# Mutating a minibinder against a VapC9 PIN-like protein

The target is the VapC9 PIN-like domain-containing protein from Candidatus Woesearchaeota archaeon.

Target sequence: MKKIIIDTNFLMIPYKYRVDIFSEFNRICDFNYKLIVFERTIHELRRIIEKQAGREKKAAQFALKLIGLKGVSMLKSGNTDVDSLILENLNDDTIIATQDAALKRELLKKGTSVIILRQKKYLEMIERKLYK

Starting binder: MSSEEELRRELTRIHERMVRAIREGNDEEAERLLKELRKMKAPGPEFFRIFLEVLAERDEFDDEDIEVYLLVLRIFNE

A model of the two together, with the target as the first chain:
């Protein structure tokens, strides 16, 4: 069973770009998967709600509700930043949903599949298979 | 009264009925409301742009508000 770890900014896509990422996960994944966020991601969303206003605040409020509504699992995490947590939790069954180009490049070098938002309209899986 | 103001009022009413149908598990009412929304889409995307604006203007979101929002997104993006 694959594990899709979703970062903070990715969870804000449904509100900001009006794309249902959960329907898109189901469309692009022809395998069984679980959706996961780190505890740190939930704290980041709460901080946005406390410190921001307008569209950013509403996007984060929407994202927190989606985590509960869509049955996204929470993985306990320490005070380490999210990028370090992702890199510490990689295995052959891990897929990362992120909009961070630098993180994407690093993950692809390590042979980890990445899900990205294309053209602000749809999700695409990028996979770098090791050459045999 | 302007046609956009009347449309916003009607879309607010449809939103409230969809929330209630979802909350009550009334699949027949939910399906009827979806058919009503699809008829309103026929003039083009402006109806659904306004509907998404009405939903996005809320100060707070409960679970049913989120479900309605996602359902409307799927209708407009297909």
């Amino acid at each position: 069973m694959k594990k899709i770890i979703i970062d903070t900014n990715f969870l804000m896509i449904p509100y900001k770009y009006r794309v249902d990422i959960f329907s898109e996960f189901n469309r692009i994944c022809d395998f069984n998967y679980k959706l996961i966020v780190f505890e740190r991601t939930i704290h980041e969303l709460r901080r946005i709600i406390e410190k921001q206003a307008g569209r950013e605040k509403k996007a984060a409020q929407f994202a927190l509700k989606l985590i509960g509504l869509k049955g996204v699992s929470m993985l306990k995490s320490g005070n380490t930043d999210v990028d370090s947590l992702i890199l510490e939790n990689l295995n052959d069954d891990t897929i990362i949903a992120t909009q961070d180009a630098a993180l994407k490049r690093e993950l692809l070098k390590k042979g980890t599949s990445v899900i990205i938002l294309r053209q602000k309209k749809y999700l695409e899986m990028i996979e770098r298979k090791l050459y045999k | 009264m302007s046609s956009e103001e009347e449309l916003r009022r009607e879309l607010t009413r449809i939103h409230e009925r969809m929330v209630r149908a979802i909350r009550e598990g009334n699949d027949e009412e939910a399906e009827r409301l979806l058919k009503e929304l699809r008829k309103m889409k026929a003039p083009g995307p402006e109806f659904f742009r306004i509907f998404l604006e009405v939903l996005a203007e809320r100060d707070e979101f409960d679970d049913e508000d989120i479900e309605v929002y996602l359902l409307v997104l799927r209708i407009f993006n297909e």

All structures and changes in binding described here are predictions, and none has been measured.

## 1. Positions 66, 67 and 69

The binder mutant p.Ile66Phe, p.Glu67Ile, p.Tyr69Ile ranks far worse than the starting design, which remains the template, meaning the best design so far. In the template's helix 4, Ile66 lies against target Phe62, Lys65, Leu66 and Leu69, while Glu67 meets target Leu69 and Tyr69 meets target Phe62. The mutant cannot be placed reliably. Phenylalanine may crowd this largely hydrophobic patch, or isoleucine may be a poor substitute for the tyrosine ring.

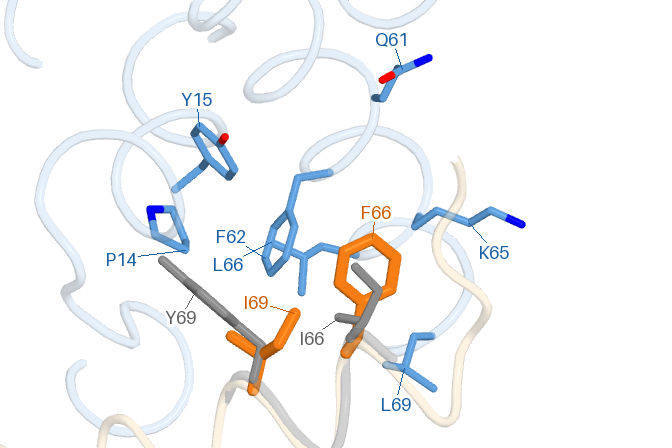
The mutations p.Ile66Phe and p.Tyr69Ile laid onto the template's pose, with old side chains gray, new ones orange, and target residues including Phe62 and Leu66 blue. These views use one predicted model apiece and draw its polar contacts as dashes; the description keeps to bonds found in a majority of the models.

## 2. Positions 56 and 69

Combining p.Ala56Trp with p.Tyr69Ile is computed to be unfavorable. Binder Ala56, in helix 3, normally touches target Tyr15 and hydrogen-bonds through its backbone to target Lys58. Tryptophan could be too large there, but the new geometry is uncertain, and losing the binder's ring at 69 could equally be responsible.

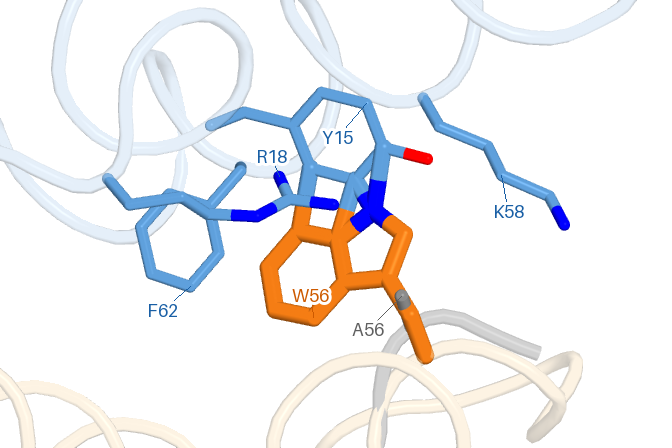
The p.Ala56Trp site with target Tyr15, Arg18, Lys58 and Phe62.

## 3. Positions 52, 58 and 61

With p.Leu52Gln, p.Arg58Met and p.Phe61Met, the ranking is essentially unchanged, so the template stays. In helix 3, binder residue 52 trades target Arg18 for contact with Tyr15 and a hydrogen bond to its backbone, while binder Ala56 loses that tyrosine.

In the binder loop, Met58 keeps the backbone hydrogen bond to target Lys58, which needs no particular side chain. Flexible Met61 still covers target Lys58 and Phe62, and adds target Gln61 and a backbone hydrogen bond to target Lys65. Gains and losses seem to cancel.

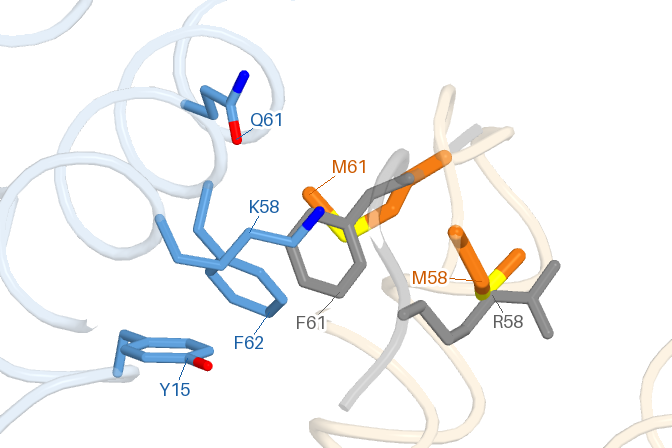
The p.Phe61Met and p.Arg58Met sites with target Tyr15, Lys58, Gln61 and Phe62.

## 4. Positions 67 and 70

The p.Glu67Asn, p.Leu70Val mutant is less likely to bind, by the model. In the template, these helix 4 residues rest against target Leu69 and Asp20, respectively. Both replacements are shorter and may not reach their partners, though there is no dependable structure to confirm it.

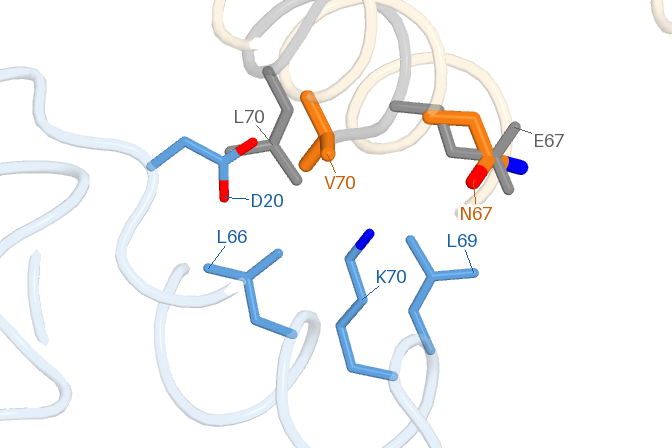
The p.Leu70Val and p.Glu67Asn sites with target Asp20, Leu66, Leu69 and Lys70.

## 5. Positions 69 and 73

After p.Tyr69Val and p.Leu73Ile, the modelled interface deteriorates. Binder Tyr69 and Leu73 originally contact target Phe62 and Arg18, respectively, and where their replacements sit is unclear. Valine and isoleucine branch close to the backbone, so they may fit this surface less well and also make helix 4 less stable.

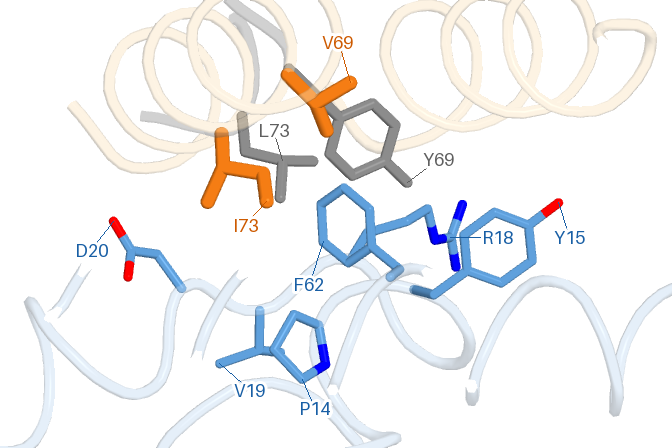
The p.Leu73Ile and p.Tyr69Val sites with target residues including Arg18, Val19 and Phe62.

## 6. Positions 58, 67 and 74

The combination p.Arg58Tyr, p.Glu67Pro, p.Arg74Lys ranks worse. In the template, Arg58 bonds through its backbone to target Lys58, Glu67 touches target Leu69, and Arg74 only grazes target Asp20 and Ser23. No clear binding mode emerges for the mutant. Proline is a natural suspect, since it lacks the backbone hydrogen-bond donor that helix 4 would use, but it is not tested alone.

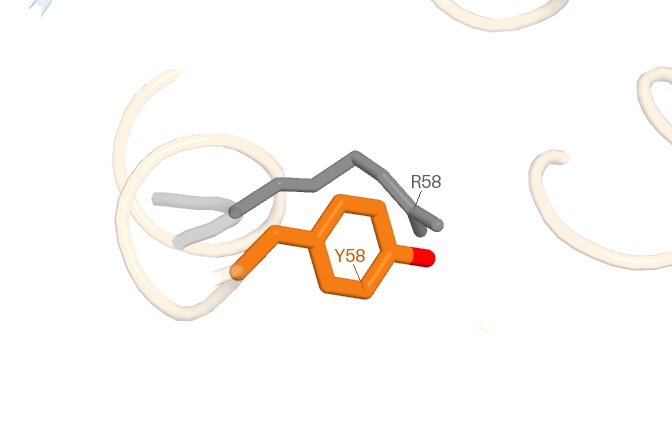
The p.Arg58Tyr site, with no target residue near enough to draw.

## 7. Positions 66 and 67

With p.Ile66Leu and p.Glu67Arg, the modelled interaction gets weaker. Template Ile66 fits among target Phe62, Lys65, Leu66 and Leu69, with binder Glu67 alongside. Leucine is equally large but branches differently, so shape may matter at 66. With the mutant's contacts unresolved, the arginine cannot be ruled out.

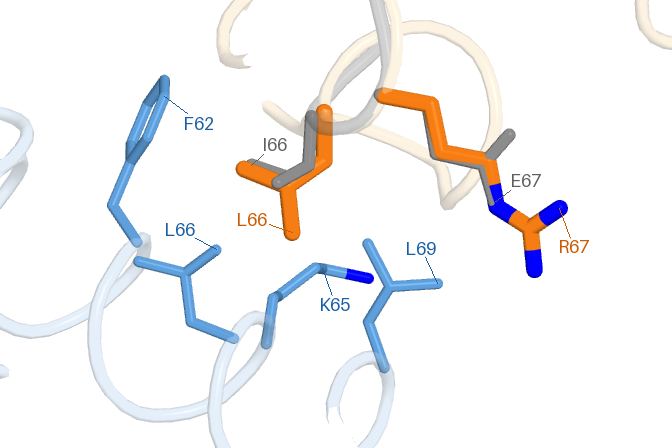
The p.Ile66Leu and p.Glu67Arg sites with target Phe62, Lys65, Leu66 and Leu69.

## 8. Positions 63, 67 and 77

Introducing p.Asp63Ser, p.Glu67Phe and p.Asn77Thr is computed to be unfavorable. Binder Asp63 and Glu67 normally lean on target Leu69, and binder Asn77 hydrogen-bonds to the backbone of target Arg18. The mutations may loosen both ends of helix 4, although the predicted complex is too uncertain to show this.

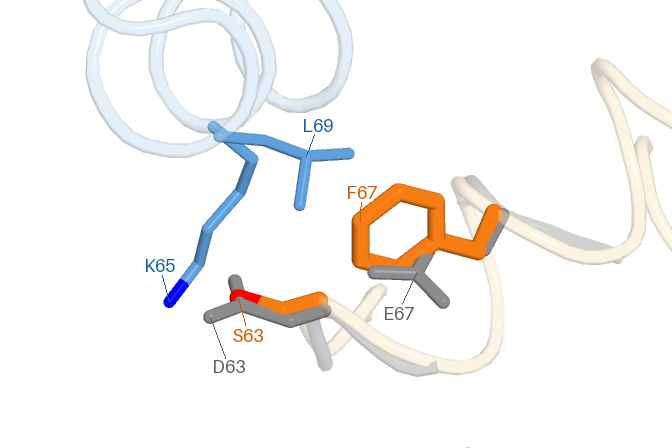
The p.Asp63Ser and p.Glu67Phe sites with target Lys65 and Leu69.

## 9. Positions 57 and 67

The p.Glu57Asp, p.Glu67Lys mutant ranks better and becomes the template. Binder loop residue 57 loses its faint contact with target Lys58, and binder Lys67 only brushes target Leu69. The hydrogen bonds from binder Ala56 to target Lys58 and from binder Asn77 to target Arg18 also disappear. These contacts do not explain the gain.

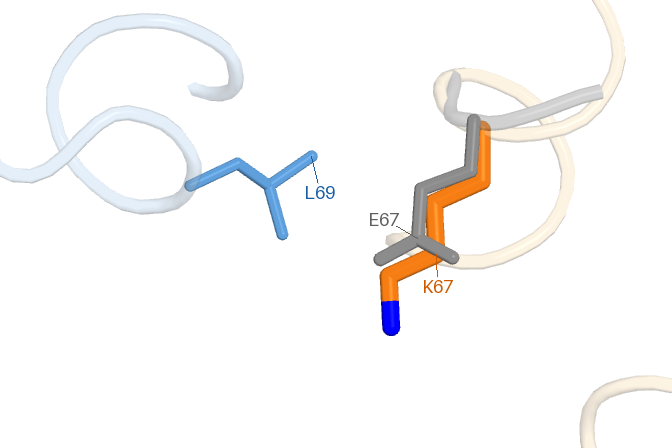
The p.Glu67Lys site with target Leu69.

## 10. Positions 61, 63 and 73

Under p.Phe61Leu, p.Asp63Tyr and p.Leu73Lys, the modelled interface deteriorates sharply. In the new template, Phe61 nestles against target Tyr15, Lys58 and Phe62. Binder Asp63 forms a salt bridge with target Lys65 and touches target Leu69, while binder Leu73 lies along target Arg18 and Asp20. The mutant finds no convincing orientation, perhaps because it gives up an aromatic ring, a charge pair and a hydrophobic side chain together.

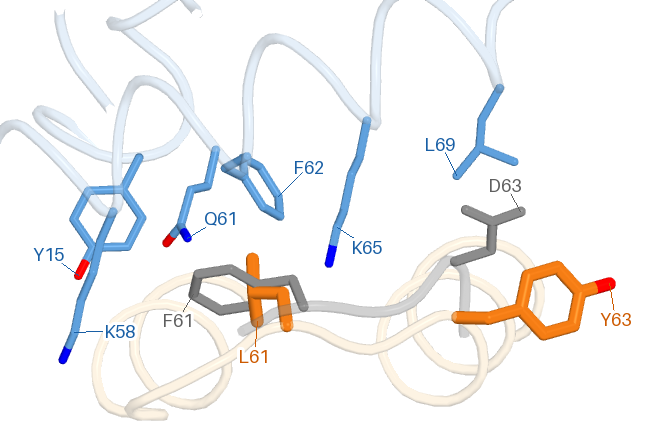
The p.Phe61Leu and p.Asp63Tyr sites with target residues including Tyr15, Phe62 and Lys65.

## 11. Positions 63 and 73

The pair p.Asp63Val and p.Leu73Gln makes the design far less likely to bind, by the model. Its placement is doubtful, but valine cannot form the salt bridge to target Lys65, and glutamine offers a polar amide where leucine lay against target Arg18 and Asp20. Either loss could matter, and keeping binder Phe61 is not enough to compensate.

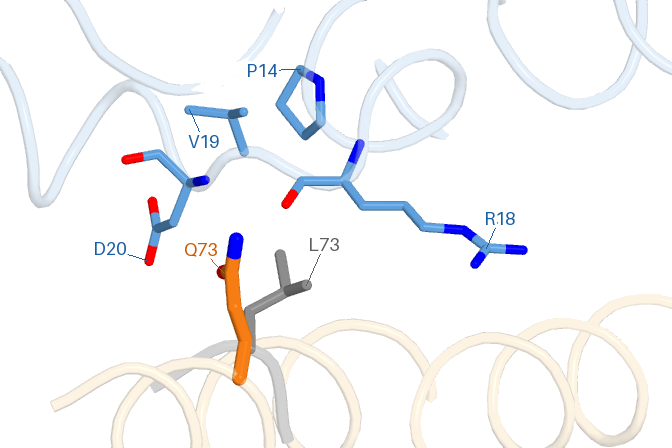
The mutation p.Leu73Gln laid onto the template's pose, with target Pro14, Arg18, Val19 and Asp20.

## 12. Positions 43 and 56

With p.Pro43Lys and p.Ala56Leu, the modelled interaction gets stronger, and both mutations are carried forward. Binder Leu56 keeps alanine's contact with target Tyr15 and extends to target Phe62. It plausibly fills space beside these rings without the bulk of the tryptophan in mutant 2. Binder residue 43 has no lasting target contact before or after, though replacing proline might help helix 2.

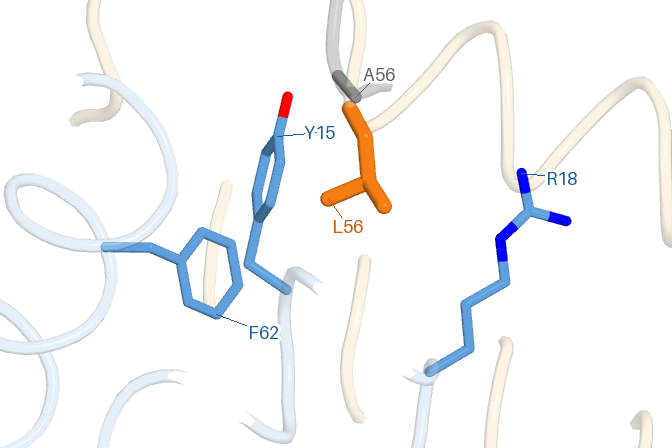
The p.Ala56Leu site with target Tyr15, Arg18 and Phe62.

## 13. Positions 62, 63 and 70

The mutant p.Asp62Val, p.Asp63Thr, p.Leu70Arg ranks far worse. Binder Val62 and Thr63 merely skim target Leu69, and the salt bridge to target Lys65 is gone. Binder Arg70 stays against target Asp20 and adds a hydrogen bond to target Ser23.

The whole binder also shifts. Its Phe48 reaches target Arg18, its Leu52 moves from target Arg18 to Tyr15, and its Glu53 pairs with target Lys58. Meanwhile binder Arg58 loses its backbone bond to that lysine, and binder Phe61 leaves target Tyr15. The new contacts apparently do not make up for the old ones.

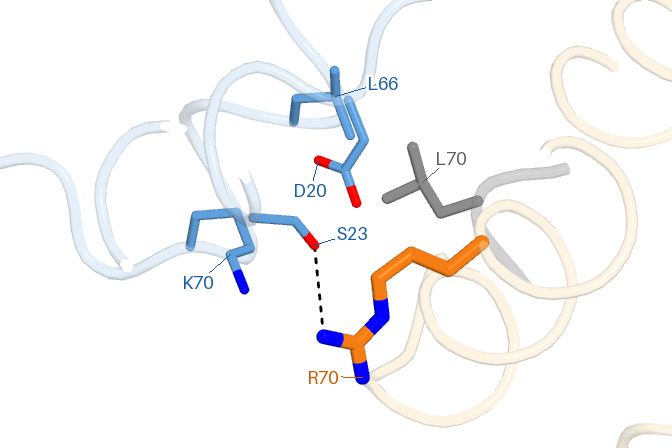
The p.Leu70Arg site with target Asp20, Ser23, Leu66 and Lys70.

## 14. Positions 36, 69 and 76

Together, p.Glu36Arg, p.Tyr69Phe and p.Phe76Arg are computed to be favorable, and they join the template. Without its hydroxyl, binder residue 69 loses a hydrogen bond to the backbone of target Pro14, but the ring now sits against target Pro14 and Arg18 as well as Phe62.

Binder Arg76 donates a hydrogen bond to the backbone of target Arg18, where phenylalanine had no stable contact, and binder Leu56 also reaches that arginine. Binder residue 36, in helix 2, stays off the interface. Either the closer ring packing or the new hydrogen bond could account for the gain.

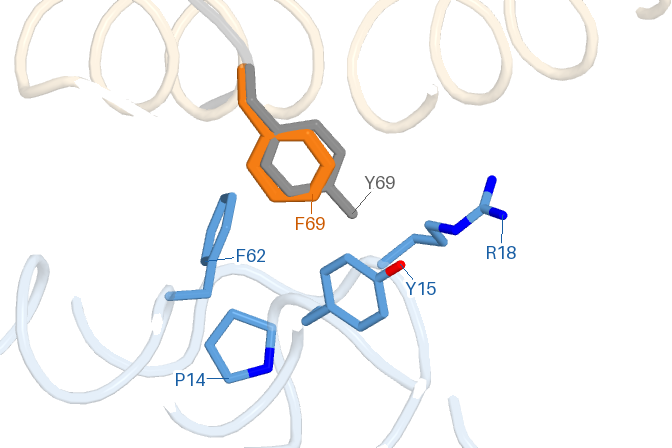
The p.Tyr69Phe site with target Pro14, Tyr15, Arg18 and Phe62.

## 15. Positions 69 and 73

After p.Phe69Arg and p.Leu73Asn, the modelled interaction gets much weaker. Template Phe69 covers target Pro14, Arg18 and Phe62, and template Leu73 covers target Arg18, Val19 and Asp20. The mutant's contacts cannot be trusted, but charged or polar groups are costly to bury, and this stretch seems to prefer nonpolar partners despite its own charges.

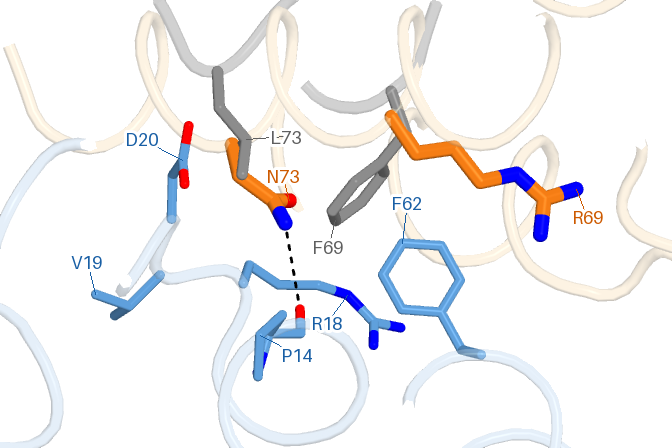
The p.Leu73Asn and p.Phe69Arg sites with target Pro14, Arg18, Val19, Asp20 and Phe62.

## 16. Positions 53, 61 and 69

The set p.Glu53Lys, p.Phe61Met, p.Phe69Asp is computed to be strongly unfavorable. No well-defined complex results. Methionine replaces the ring facing target Tyr15, Lys58 and Phe62, but it is tolerated in mutant 3, so suspicion falls on the other mutations. Binder Asp69 would put a charge against target Pro14 and Phe62, and binder Lys53 could repel target Arg18, which the glutamate lightly touches.

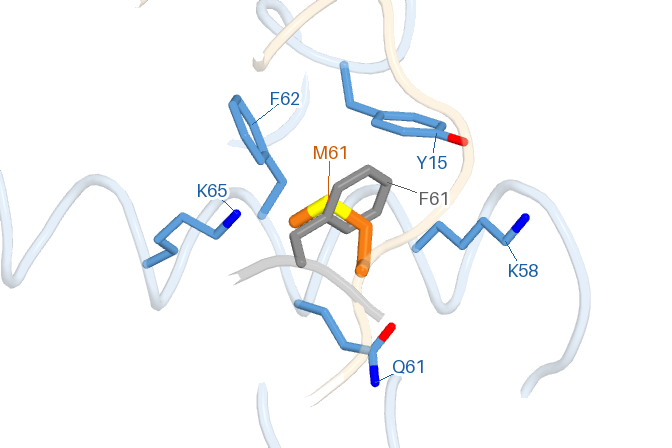
The p.Phe61Met site with target Tyr15, Lys58, Gln61, Phe62 and Lys65.

## 17. Positions 53, 62 and 66

With p.Glu53Asp, p.Asp62Ser and p.Ile66Val, the modelled interface improves, and all three are kept. In helix 3, binder Asp53 turns a marginal contact with target Arg18 into a salt bridge, and binder Arg49 gains a backbone hydrogen bond to the same residue. Binder Ser62, like the aspartate before it, only grazes target Lys65, while binder Val66 retains all of isoleucine's partners. The added bonds to target Arg18 are a plausible cause, although no mutation is isolated.

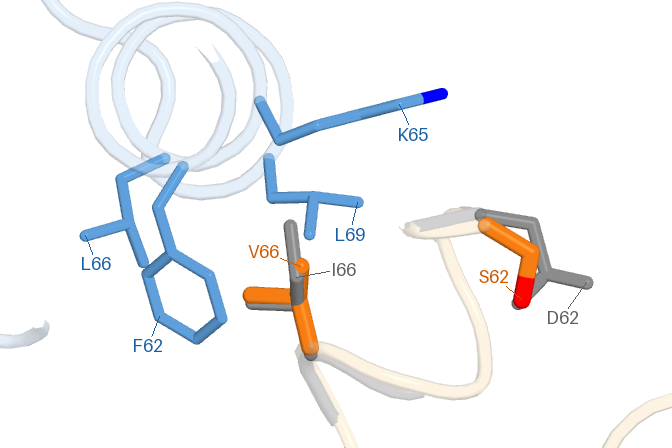
The p.Ile66Val and p.Asp62Ser sites with target Phe62, Lys65, Leu66 and Leu69.

## The resulting design and what the target wants

Mutant 17 is the best overall. It combines the mutations from mutants 9, 12, 14 and 17, ranks far better than the start, and has a confidently predicted interface.

Final binder: MSSEEELRRELTRIHERMVRAIREGNDEEAERLLKRLRKMKAKGPEFFRIFLDVLLDRDEFSDEDVKVFLLVLRIRNE

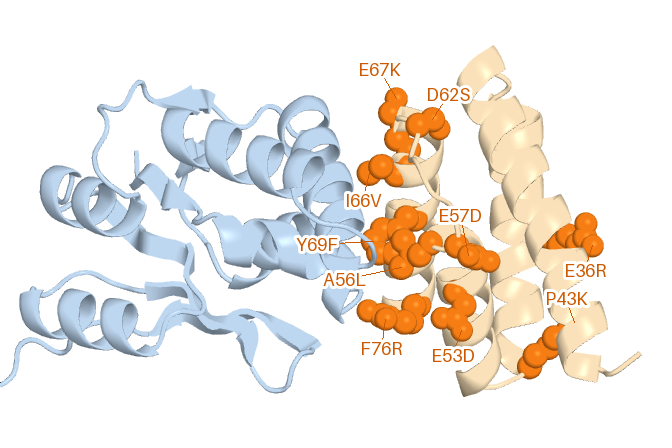
The final complex, with the target pale blue, the binder pale orange, and side chains that differ from the start as orange spheres.

The predictions favor a nonpolar core on the binder. Its Leu56 and Phe61 cover target Tyr15 and Phe62, and its Phe69 meets target Pro14 and Phe62. A beta-branched valine or isoleucine at binder position 66 suits the target helix from Phe62 to Leu69. Binder Leu70 and Leu73 extend the surface to the target loop from Arg18 to Asp20.

Around that core, they favor binder aspartates at 53 and 63 to pair with target Arg18 and Lys65, and a donor such as binder Arg76 for the backbone of target Arg18. Binder position 58 contributes through its backbone and appears more permissive.

Mutants rank worse when they remove the binder's ring at 69, replace its leucine at 70 or 73, drop its acid at 63, put a bulky aromatic at 56 or 66, or introduce proline into helix 4. Since every mutation comes with others, these preferences are inferences from the combinations tried.